Antibody variants against a GIY-YIG nuclease superfamily protein

The target is a GIY-YIG nuclease superfamily protein from Bacteroidota: MFTVYILYSHKFNQIYIGYTSDLPNRFLSHNELATKGHTIKYRPWVIAYTEEYQSKTEAIKRENYLKSTQGRKFARDIIQEKFDSPDG

The starting binder is an antibody Fv, with VH and VL each numbered sequentially: VH: QVQLVQSGAEVKKPGSSVKVSCKASGYSFTNDVFSWVRQAPGQGLEYLGYILAEIGVANYNDKFKGRVTITADKSTSTAYMELSSLRSEDTAVYYCARHIVLLTGNVIEVWGQGTMVTVSS VL: DVVMTQSPLSLPVTLGQPASISCRSSQSLVDEDEGIELYWFQQRPGQSPRRLIYKVSELDSGVPDRFSGSGSGTDFTLKISRVEAEDVGVYYCMQAKQSPWTFGQGTKLEIK

Co-folded model of the target and the binder:
Amino acid sequence: MFTVYILYSHKFNQIYIGYTSDLPNRFLSHNELATKGHTIKYRPWVIAYTEEYQSKTEAIKRENYLKSTQGRKFARDIIQEKFDSPDG
Amino acid sequence: QVQLVQSGAEVKKPGSSVKVSCKASGYSFTNDVFSWVRQAPGQGLEYLGYILAEIGVANYNDKFKGRVTITADKSTSTAYMELSSLRSEDTAVYYCARHIVLLTGNVIEVWGQGTMVTVSS
Amino acid sequence: DVVMTQSPLSLPVTLGQPASISCRSSQSLVDEDEGIELYWFQQRPGQSPRRLIYKVSELDSGVPDRFSGSGSGTDFTLKISRVEAEDVGVYYCMQAKQSPWTFGQGTKLEIK
Repeated sequence: MFTVYILYSHKFNQIYIGYTSDLPNRFLSHNELATKGHTIKYRPWVIAYTEEYQSKTEAIKRENYLKSTQGRKFARDIIQEKFDSPDG
Repeated sequence: QVQLVQSGAEVKKPGSSVKVSCKASGYSFTNDVFSWVRQAPGQGLEYLGYILAEIGVANYNDKFKGRVTITADKSTSTAYMELSSLRSEDTAVYYCARHIVLLTGNVIEVWGQGTMVTVSS
Repeated sequence: DVVMTQSPLSLPVTLGQPASISCRSSQSLVDEDEGIELYWFQQRPGQSPRRLIYKVSELDSGVPDRFSGSGSGTDFTLKISRVEAEDVGVYYCMQAKQSPWTFGQGTKLEIK
């Protein structure tokens, strides 16, 4: 089981897109456990969106799509819908 | 201020199942991770698995994957661990722990009081 | 699974003296970005475990500065500079580099 996920940082208005076979551990790593990497700058993170895949190959393809121009638009639309408040 | 309160001790027969609850209070966060650890009498600590409560995604220690189910109920802020096909070797204190991501970017780790599960015929 | 091995398993110490606990992992805990997810926990008699140290050397909130952690690769050390009566208990190292998260066997610290 692989999860493709989108993280959102409310404080910095940043997104992160990744995949993992262990989402709870990876989520904690983005927020505390890792000592290196891009996501440390924009802590804290919340989960905005997930999709499940049986195949690692399919998860990687979806992650790559979400990192594309069209995929990032989709990700931003999801962020807006989930955390939508007229001004907040 | 943040607390985890676990359900009471259980005595079970081999082959049955047990479900332990872990109710969280205090700060309300959308993306908590709950983990479950057990400790057999006089022994060390062993993870069973953990769950990201907001979306219900869990990961299990493969040693227990076929017998353990971890769930969460966001509306009651309660995590659950169910262990099936109990054996005498499953006699242990079962702990839940909560990993709370603060708005400051820190993670607080809080542990429940433990639940003794005794498996005997 | 990553096996975590502690030494000693029993550690009698005189009050006020230093204590040192070793933890060795069966695989390097260094990731490609040099982050190390190695933890130390304390369990006092009759109590739940408590996180003391995360990321090898970072003290958790409320942990006295007489505790320190160090190490890299496969070898890690927890030190108590001056043991106090409240330090009695069992100490565990734990790795979170890969699933499943695994603990060492524990080191029981006792006052002589």

All structures and changes in binding described here are computed predictions, not measurements.

According to the structural model, the first mutation, VL W101->I, greatly decreases binding to the target. In the starting design, this CDR-L3 tryptophan hydrogen-bonds to target N25 and lies against target N25 and L28. Isoleucine has neither the broad ring nor its NH donor, which may explain the loss, although the variant cannot be placed reliably on the target. The starting design remains the reference, the best design so far and the basis for the next round.

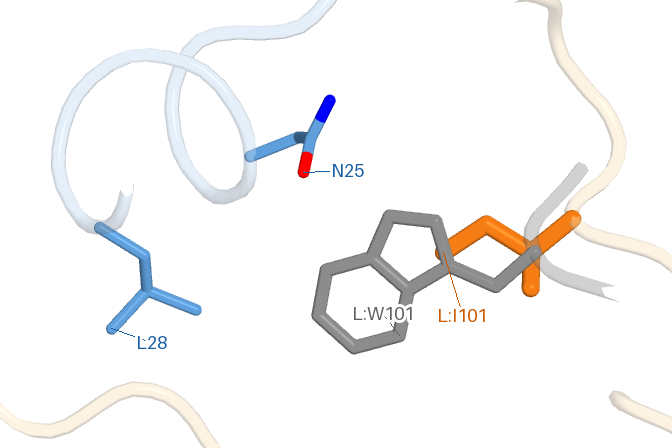
VL W101->I beside target N25 and L28, with the old side chain in gray, the new one in orange and the target residues in blue. Here and below, any dashes link polar atoms that lie close in one sampled model; the description keeps to bonds found in a majority of the models.

In round 2, VH N59->T + VL D33->Q is predicted to do essentially nothing to binding. In CDR-H2, threonine preserves the asparagine's hydrogen bond and packing with target D22 but gives up its bond to the backbone of target S21, which suggests that this bond is dispensable. VL residue 33 only grazes target K36 in either form. Neither mutation is kept.

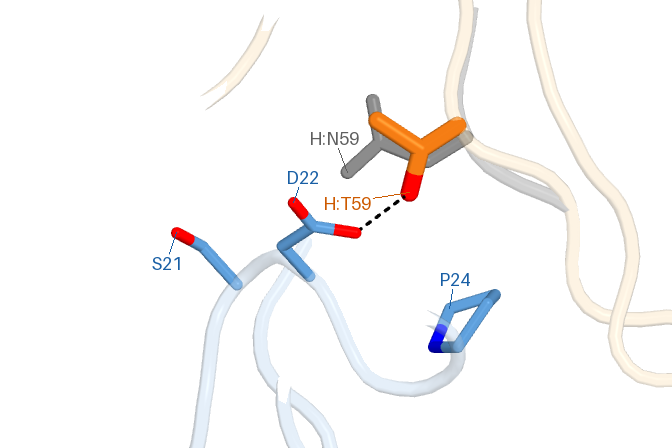
VH N59->T with target S21, D22 and P24.

In terms of modelled binding, the VL Y54->H variant of round 3 is about unchanged. The framework tyrosine rests against target E32, which the smaller histidine scarcely reaches, while VL E34 picks up a contact with target S29. The lost packing may be minor or may be offset. The reference keeps its tyrosine.

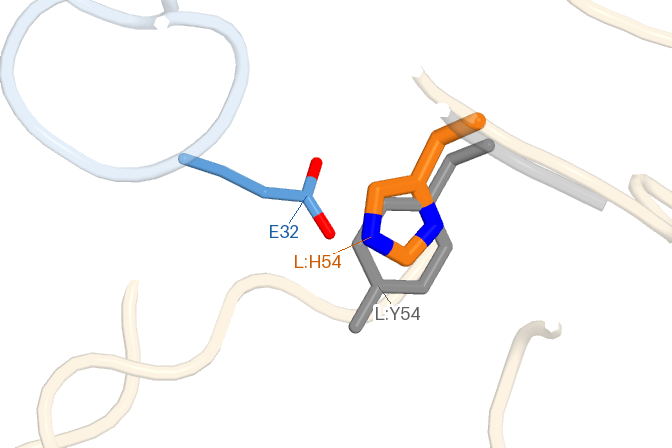
VL Y54->H with target E32.

In round 4, VL G35->Y makes predicted binding little different. Where the CDR-L1 glycine only brushes target T35, tyrosine packs against target A34. VL E34 gains a salt bridge with target K36, but VL E37 loses its hydrogen bond to target S29. The loop seems to trade contacts of similar worth, and the mutation is set aside.

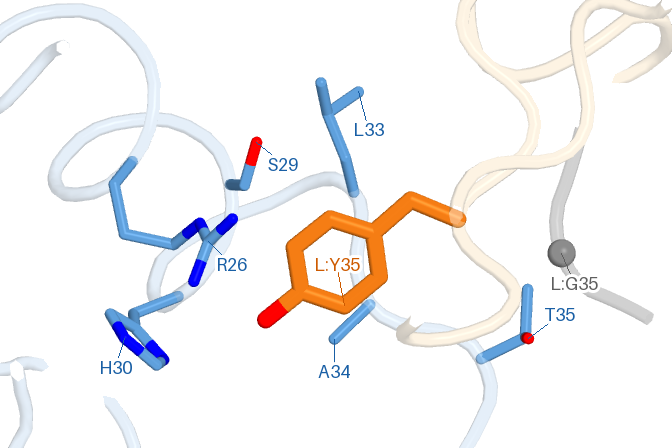
VL G35->Y among target R26, S29, H30, L33, A34 and T35.

With VH N59->D + VH V101->I in place in round 5, binding is expected to be far weaker than for the reference. VH N59 hydrogen-bonds to target D22 and the S21 backbone, and VH V101 in CDR-H3 sits against target F27 and N31. The variant has no trustworthy bound structure to compare. Aspartate could repel target D22, and isoleucine could crowd the helix, but their effects cannot be separated. Both are dropped.

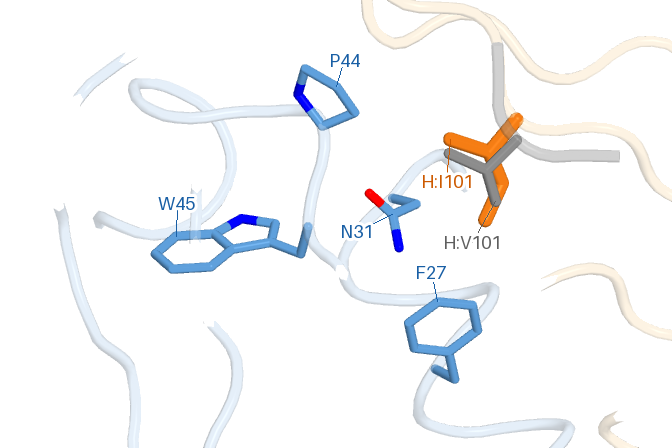
VH V101->I with target F27, N31, P44 and W45.

Round 6 introduces VH I55->V, and the computed outcome for binding is an improvement. The CDR-H2 isoleucine makes only glancing contact with target L23, I47 and T50, whereas valine settles against the strand residues I47 and T50. Next door, VH E54 gains a salt bridge with target K82, although VL E37 loses its bond to target S29. The shorter side chain plausibly lets the loop seat more closely. This variant becomes the reference.

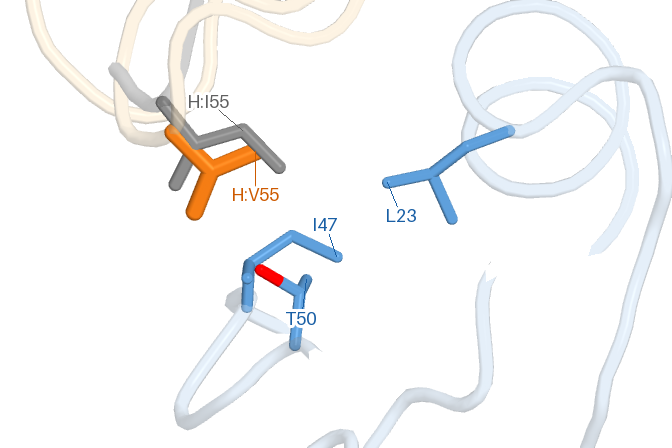
VH I55->V with target L23, I47 and T50.

Round 7 applies VL W101->I to the new reference, and according to the model it decreases binding. Here the tryptophan packs against target N25, while isoleucine holds no steady contact. Elsewhere, VL D33 gains a salt bridge with target R26, but the losses include the bond from VH N59 to target D22 and the packing of VH V55 against target I47. Together with round 1, this suggests that the large ring helps position the binder. Tryptophan stays.

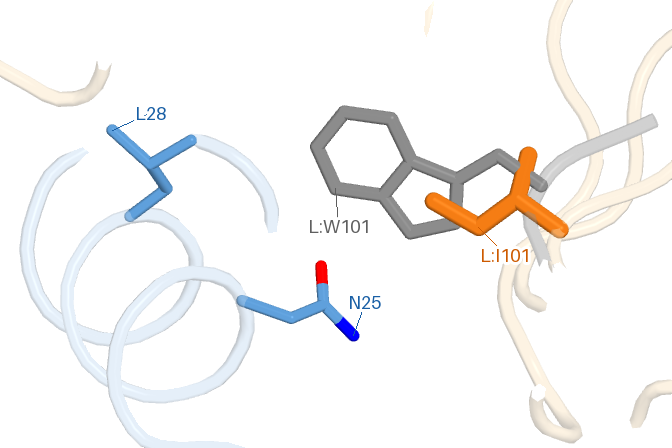
VL W101->I with target N25 and L28.

What VL E34->G does to predicted binding in round 8 is improve it. In the reference, this glutamate forms a salt bridge with target R26 and a hydrogen bond to target S29. Glycine surrenders both, but its backbone bonds to target T35, and the neighbouring VL D33 takes over the salt bridge and packs against target A34. Glycine's conformational freedom probably helps CDR-L1 lie along the target loop. The mutation is carried forward.

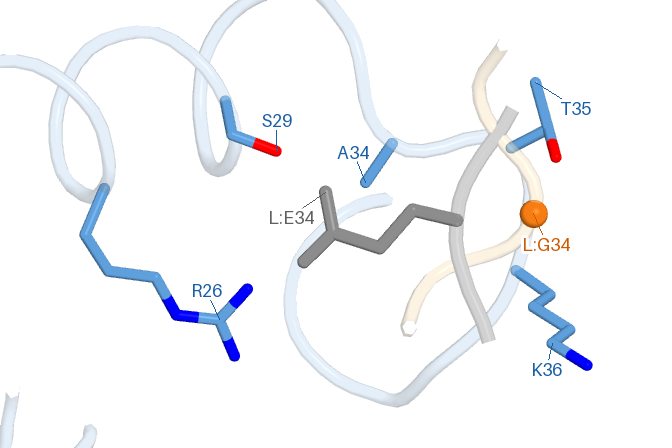
VL E34->G with target R26, S29, A34, T35 and K36.

As for computed binding, the VH V33->I variant of round 9 is impaired. Either residue at this CDR-H1 position meets target P24 and L28, but with isoleucine both VH N31 and VH V55 lose contact with target I47. The site appears to be full already, so that an added carbon pushes nearby residues away. Valine is retained.

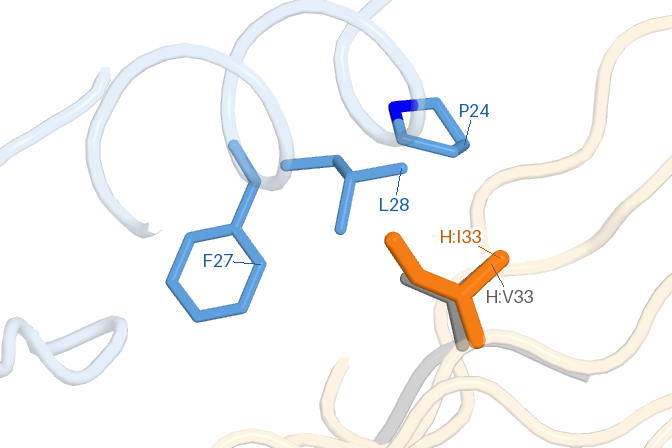
VH V33->I with target P24, F27 and L28.

In round 10, VL E37->S + VL A96->R makes predicted binding stronger. Serine hardly reaches target L33, against which the glutamate packs, and arginine simply keeps the alanine's backbone hydrogen bond to target N25. These contacts do not explain the gain. Less negative charge near the acidic CDR-L1 might help, but neither mutation can be credited alone. Both enter the reference.

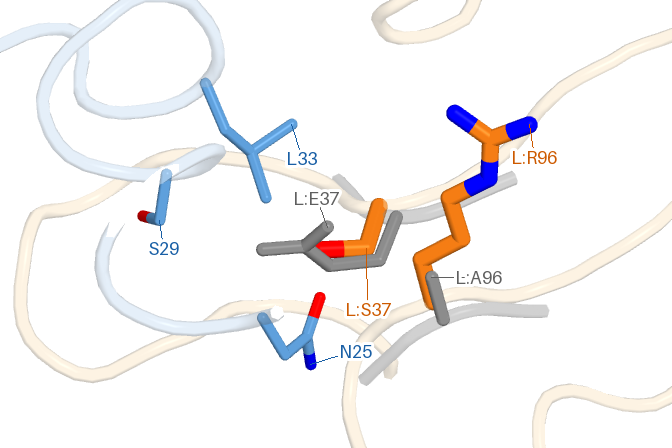
VL E37->S + VL A96->R with target N25, S29 and L33.

With VL D33->E in place in round 11, modelled binding is about the same as for the reference. Glutamate preserves the salt bridge with target R26, the packing against target A34 and the backbone pairing with target T35 and K36. A further backbone bond to target T35 brings no evident benefit. Either acid seems to serve, and aspartate stays.

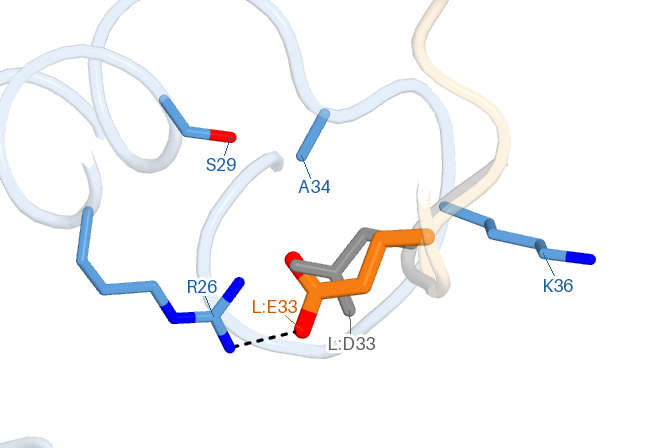
VL D33->E with target R26, S29, A34 and K36.

Round 12 changes the binder by VH N59->R + VH H99->M, and the predicted outcome is a decline in binding. Arginine replaces the hydrogen bond to target D22 with a salt bridge, methionine lies against target L28 as histidine does, and VH Y50 loses its packing with target N25. Either new side chain might disturb the local fit enough to outweigh the charge pairing. Neither is adopted.

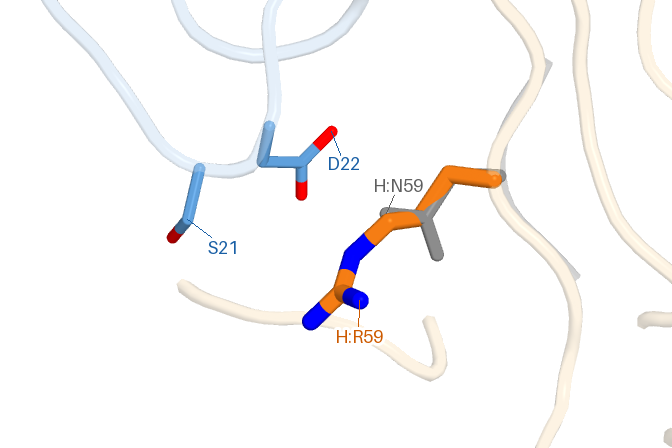
VH N59->R with target S21 and D22.

In round 13, the model indicates that VH L52->Y + VL G34->I sharply decreases binding. The leucine fits a hydrophobic patch made of target L23, P24, F27 and I47. Tyrosine bonds to the backbone of target I47 but leaves L23, and VH E54 loses its salt bridge with target K82. In VL, isoleucine meets target R26, S29 and L33 and shifts the backbone bond from target T35 to A34, while VL D33 loses its hold on target R26 and A34. Added bulk may displace either loop despite the new contacts. The reference stands.

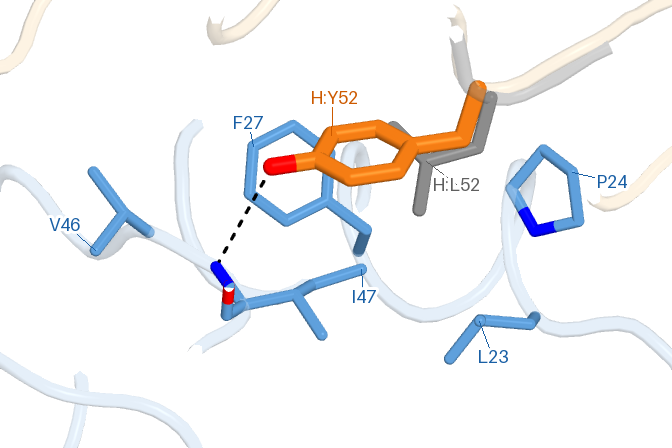
VH L52->Y with target L23, P24, F27, V46 and I47.

The expected effect of VL G35->D on binding, in round 14, is essentially nil. Unlike glycine, aspartate packs against target L33, A34 and T35 and hydrogen-bonds to T35. However, VL D33 loses its packing with target A34 and its backbone pairing with target T35 and K36. As in round 4, a side chain here seems only to redistribute contacts, and glycine is kept.

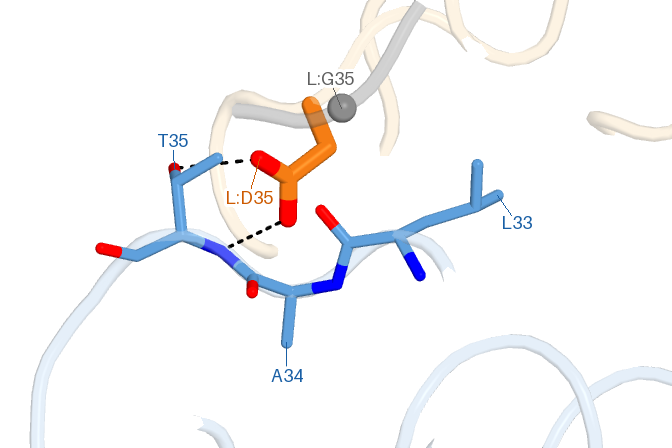
VL G35->D with target L33, A34 and T35.

In predicted binding, the VL K55->L variant of round 15 is about unchanged. Leucine maintains this CDR-L2 contact with target L33 and removes a positive charge near target R43. It also forfeits the lysine's bond to the backbone of target E32, and VL D33 loses its backbone pairing. Relief of repulsion may balance the lost bonds. Lysine remains.

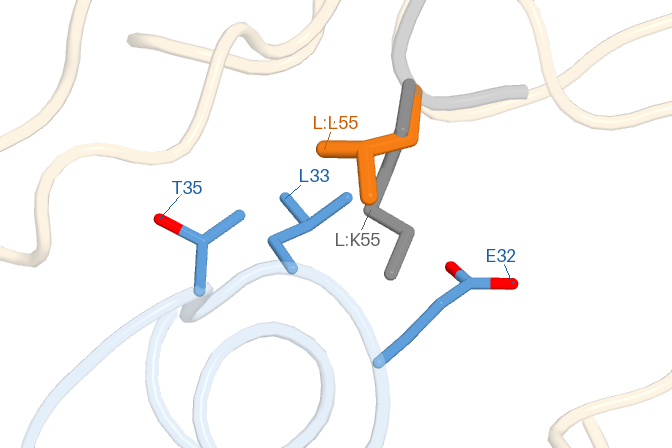
VL K55->L with target E32, L33 and T35.

In round 16, VH V107->N + VL D33->W makes computed binding weaker. The CDR-H3 valine touches target N31 and E32, whereas the polar asparagine reaches only E32. Tryptophan keeps the aspartate's packing and backbone bonds but cannot form its salt bridge with target R26. Either loss could account for the result, and both mutations are discarded.

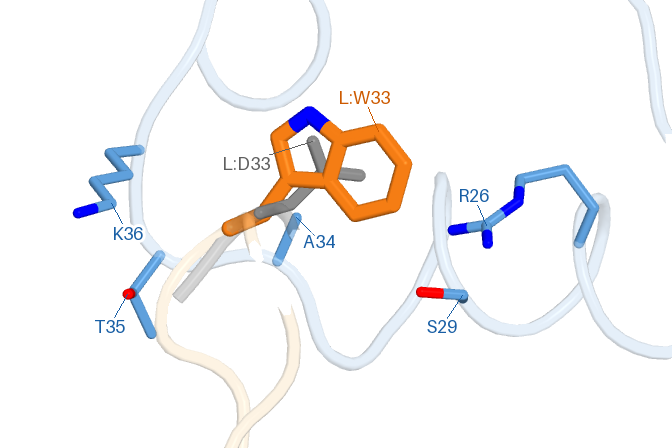
VL D33->W with target R26, S29, A34, T35 and K36.

With VL I36->T in round 17, binding is predicted to stay close to that of the reference. Both side chains merely skim target L33, so the change in polarity probably has little to act on. The mutation is not kept.

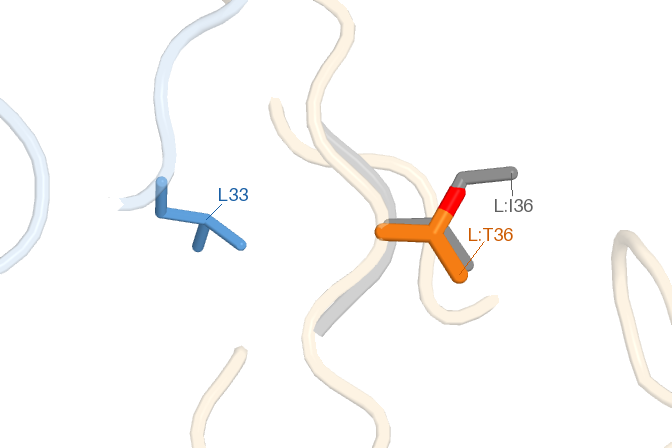
VL I36->T with target L33.

Round 18 brings VH L102->Y + VH L103->T, and the modelled outcome is no appreciable change in binding. Before and after, both CDR-H3 positions make only marginal contact with target P44, consistent with a tolerant edge of the interface. The leucines stay.

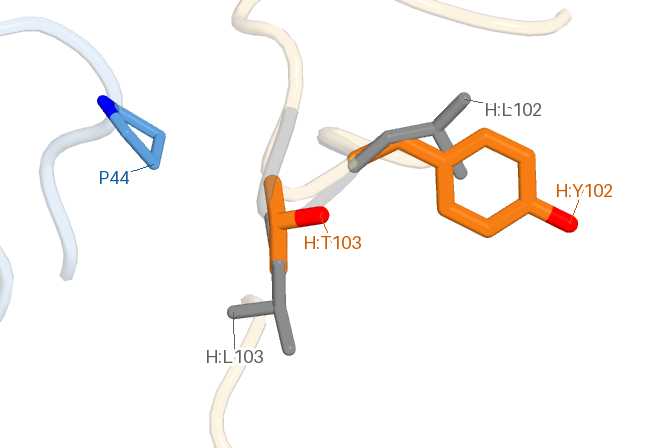
VH L102->Y + VH L103->T with target P44.

The best design of the series is the reference from round 10, carrying VH I55->V + VL E34->G + VL E37->S + VL A96->R. It is predicted to bind far better than the starting design, and its interface is modelled with confidence.

Its sequence is: VH: QVQLVQSGAEVKKPGSSVKVSCKASGYSFTNDVFSWVRQAPGQGLEYLGYILAEVGVANYNDKFKGRVTITADKSTSTAYMELSSLRSEDTAVYYCARHIVLLTGNVIEVWGQGTMVTVSS VL: DVVMTQSPLSLPVTLGQPASISCRSSQSLVDEDGGISLYWFQQRPGQSPRRLIYKVSELDSGVPDRFSGSGSGTDFTLKISRVEAEDVGVYYCMQRKQSPWTFGQGTKLEIK

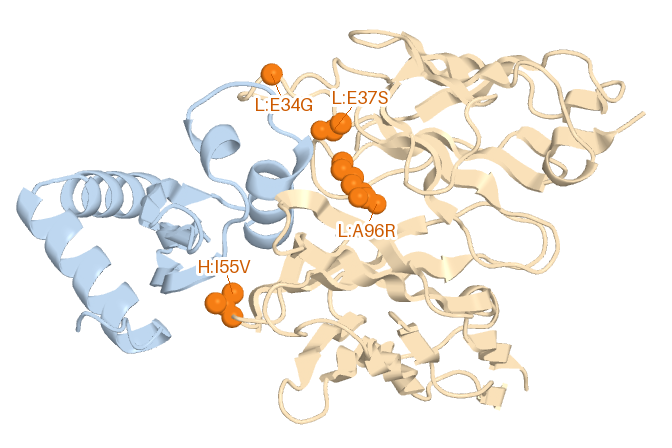
The whole final complex, with the target in pale blue, the binder in pale orange and the side chains that differ from the start as orange spheres.

The predictions favor compact hydrophobic side chains against the target's helix and adjoining strand. VH V33 covers target P24 and L28, VH L52 fills the patch around target L23, F27 and I47, VH V55 meets target T50, and VH V101 and V107 lie along target F27, N31 and E32. Valine outranks isoleucine at VH 33 and 55, while the evidence at VH 52, 101 and 107 comes only from paired mutations. At VL 101, by contrast, the preference is for a large tryptophan that can both pack and hydrogen-bond to target N25.

Around this core, the favored design offers neutral hydrogen-bonding groups to target D22 through VH Y50 and N59. It also pairs opposite charges: VL E32 and D33 with target R26, VH E54 with target K82, and VL R51 with target E32. Glycine is preferred at VL 34, apparently because it lets CDR-L1 pair with the target backbone, and VL S37 and R96 are favored as a pair. VL 35, 36, 54 and 55 and VH 102 and 103 tolerate the substitutions tried. The predictions argue against enlarging core residues that already fit, replacing VL W101 with a smaller aliphatic residue and, more tentatively, placing an acid opposite target D22 or giving up the salt bridges to target R26 and K82.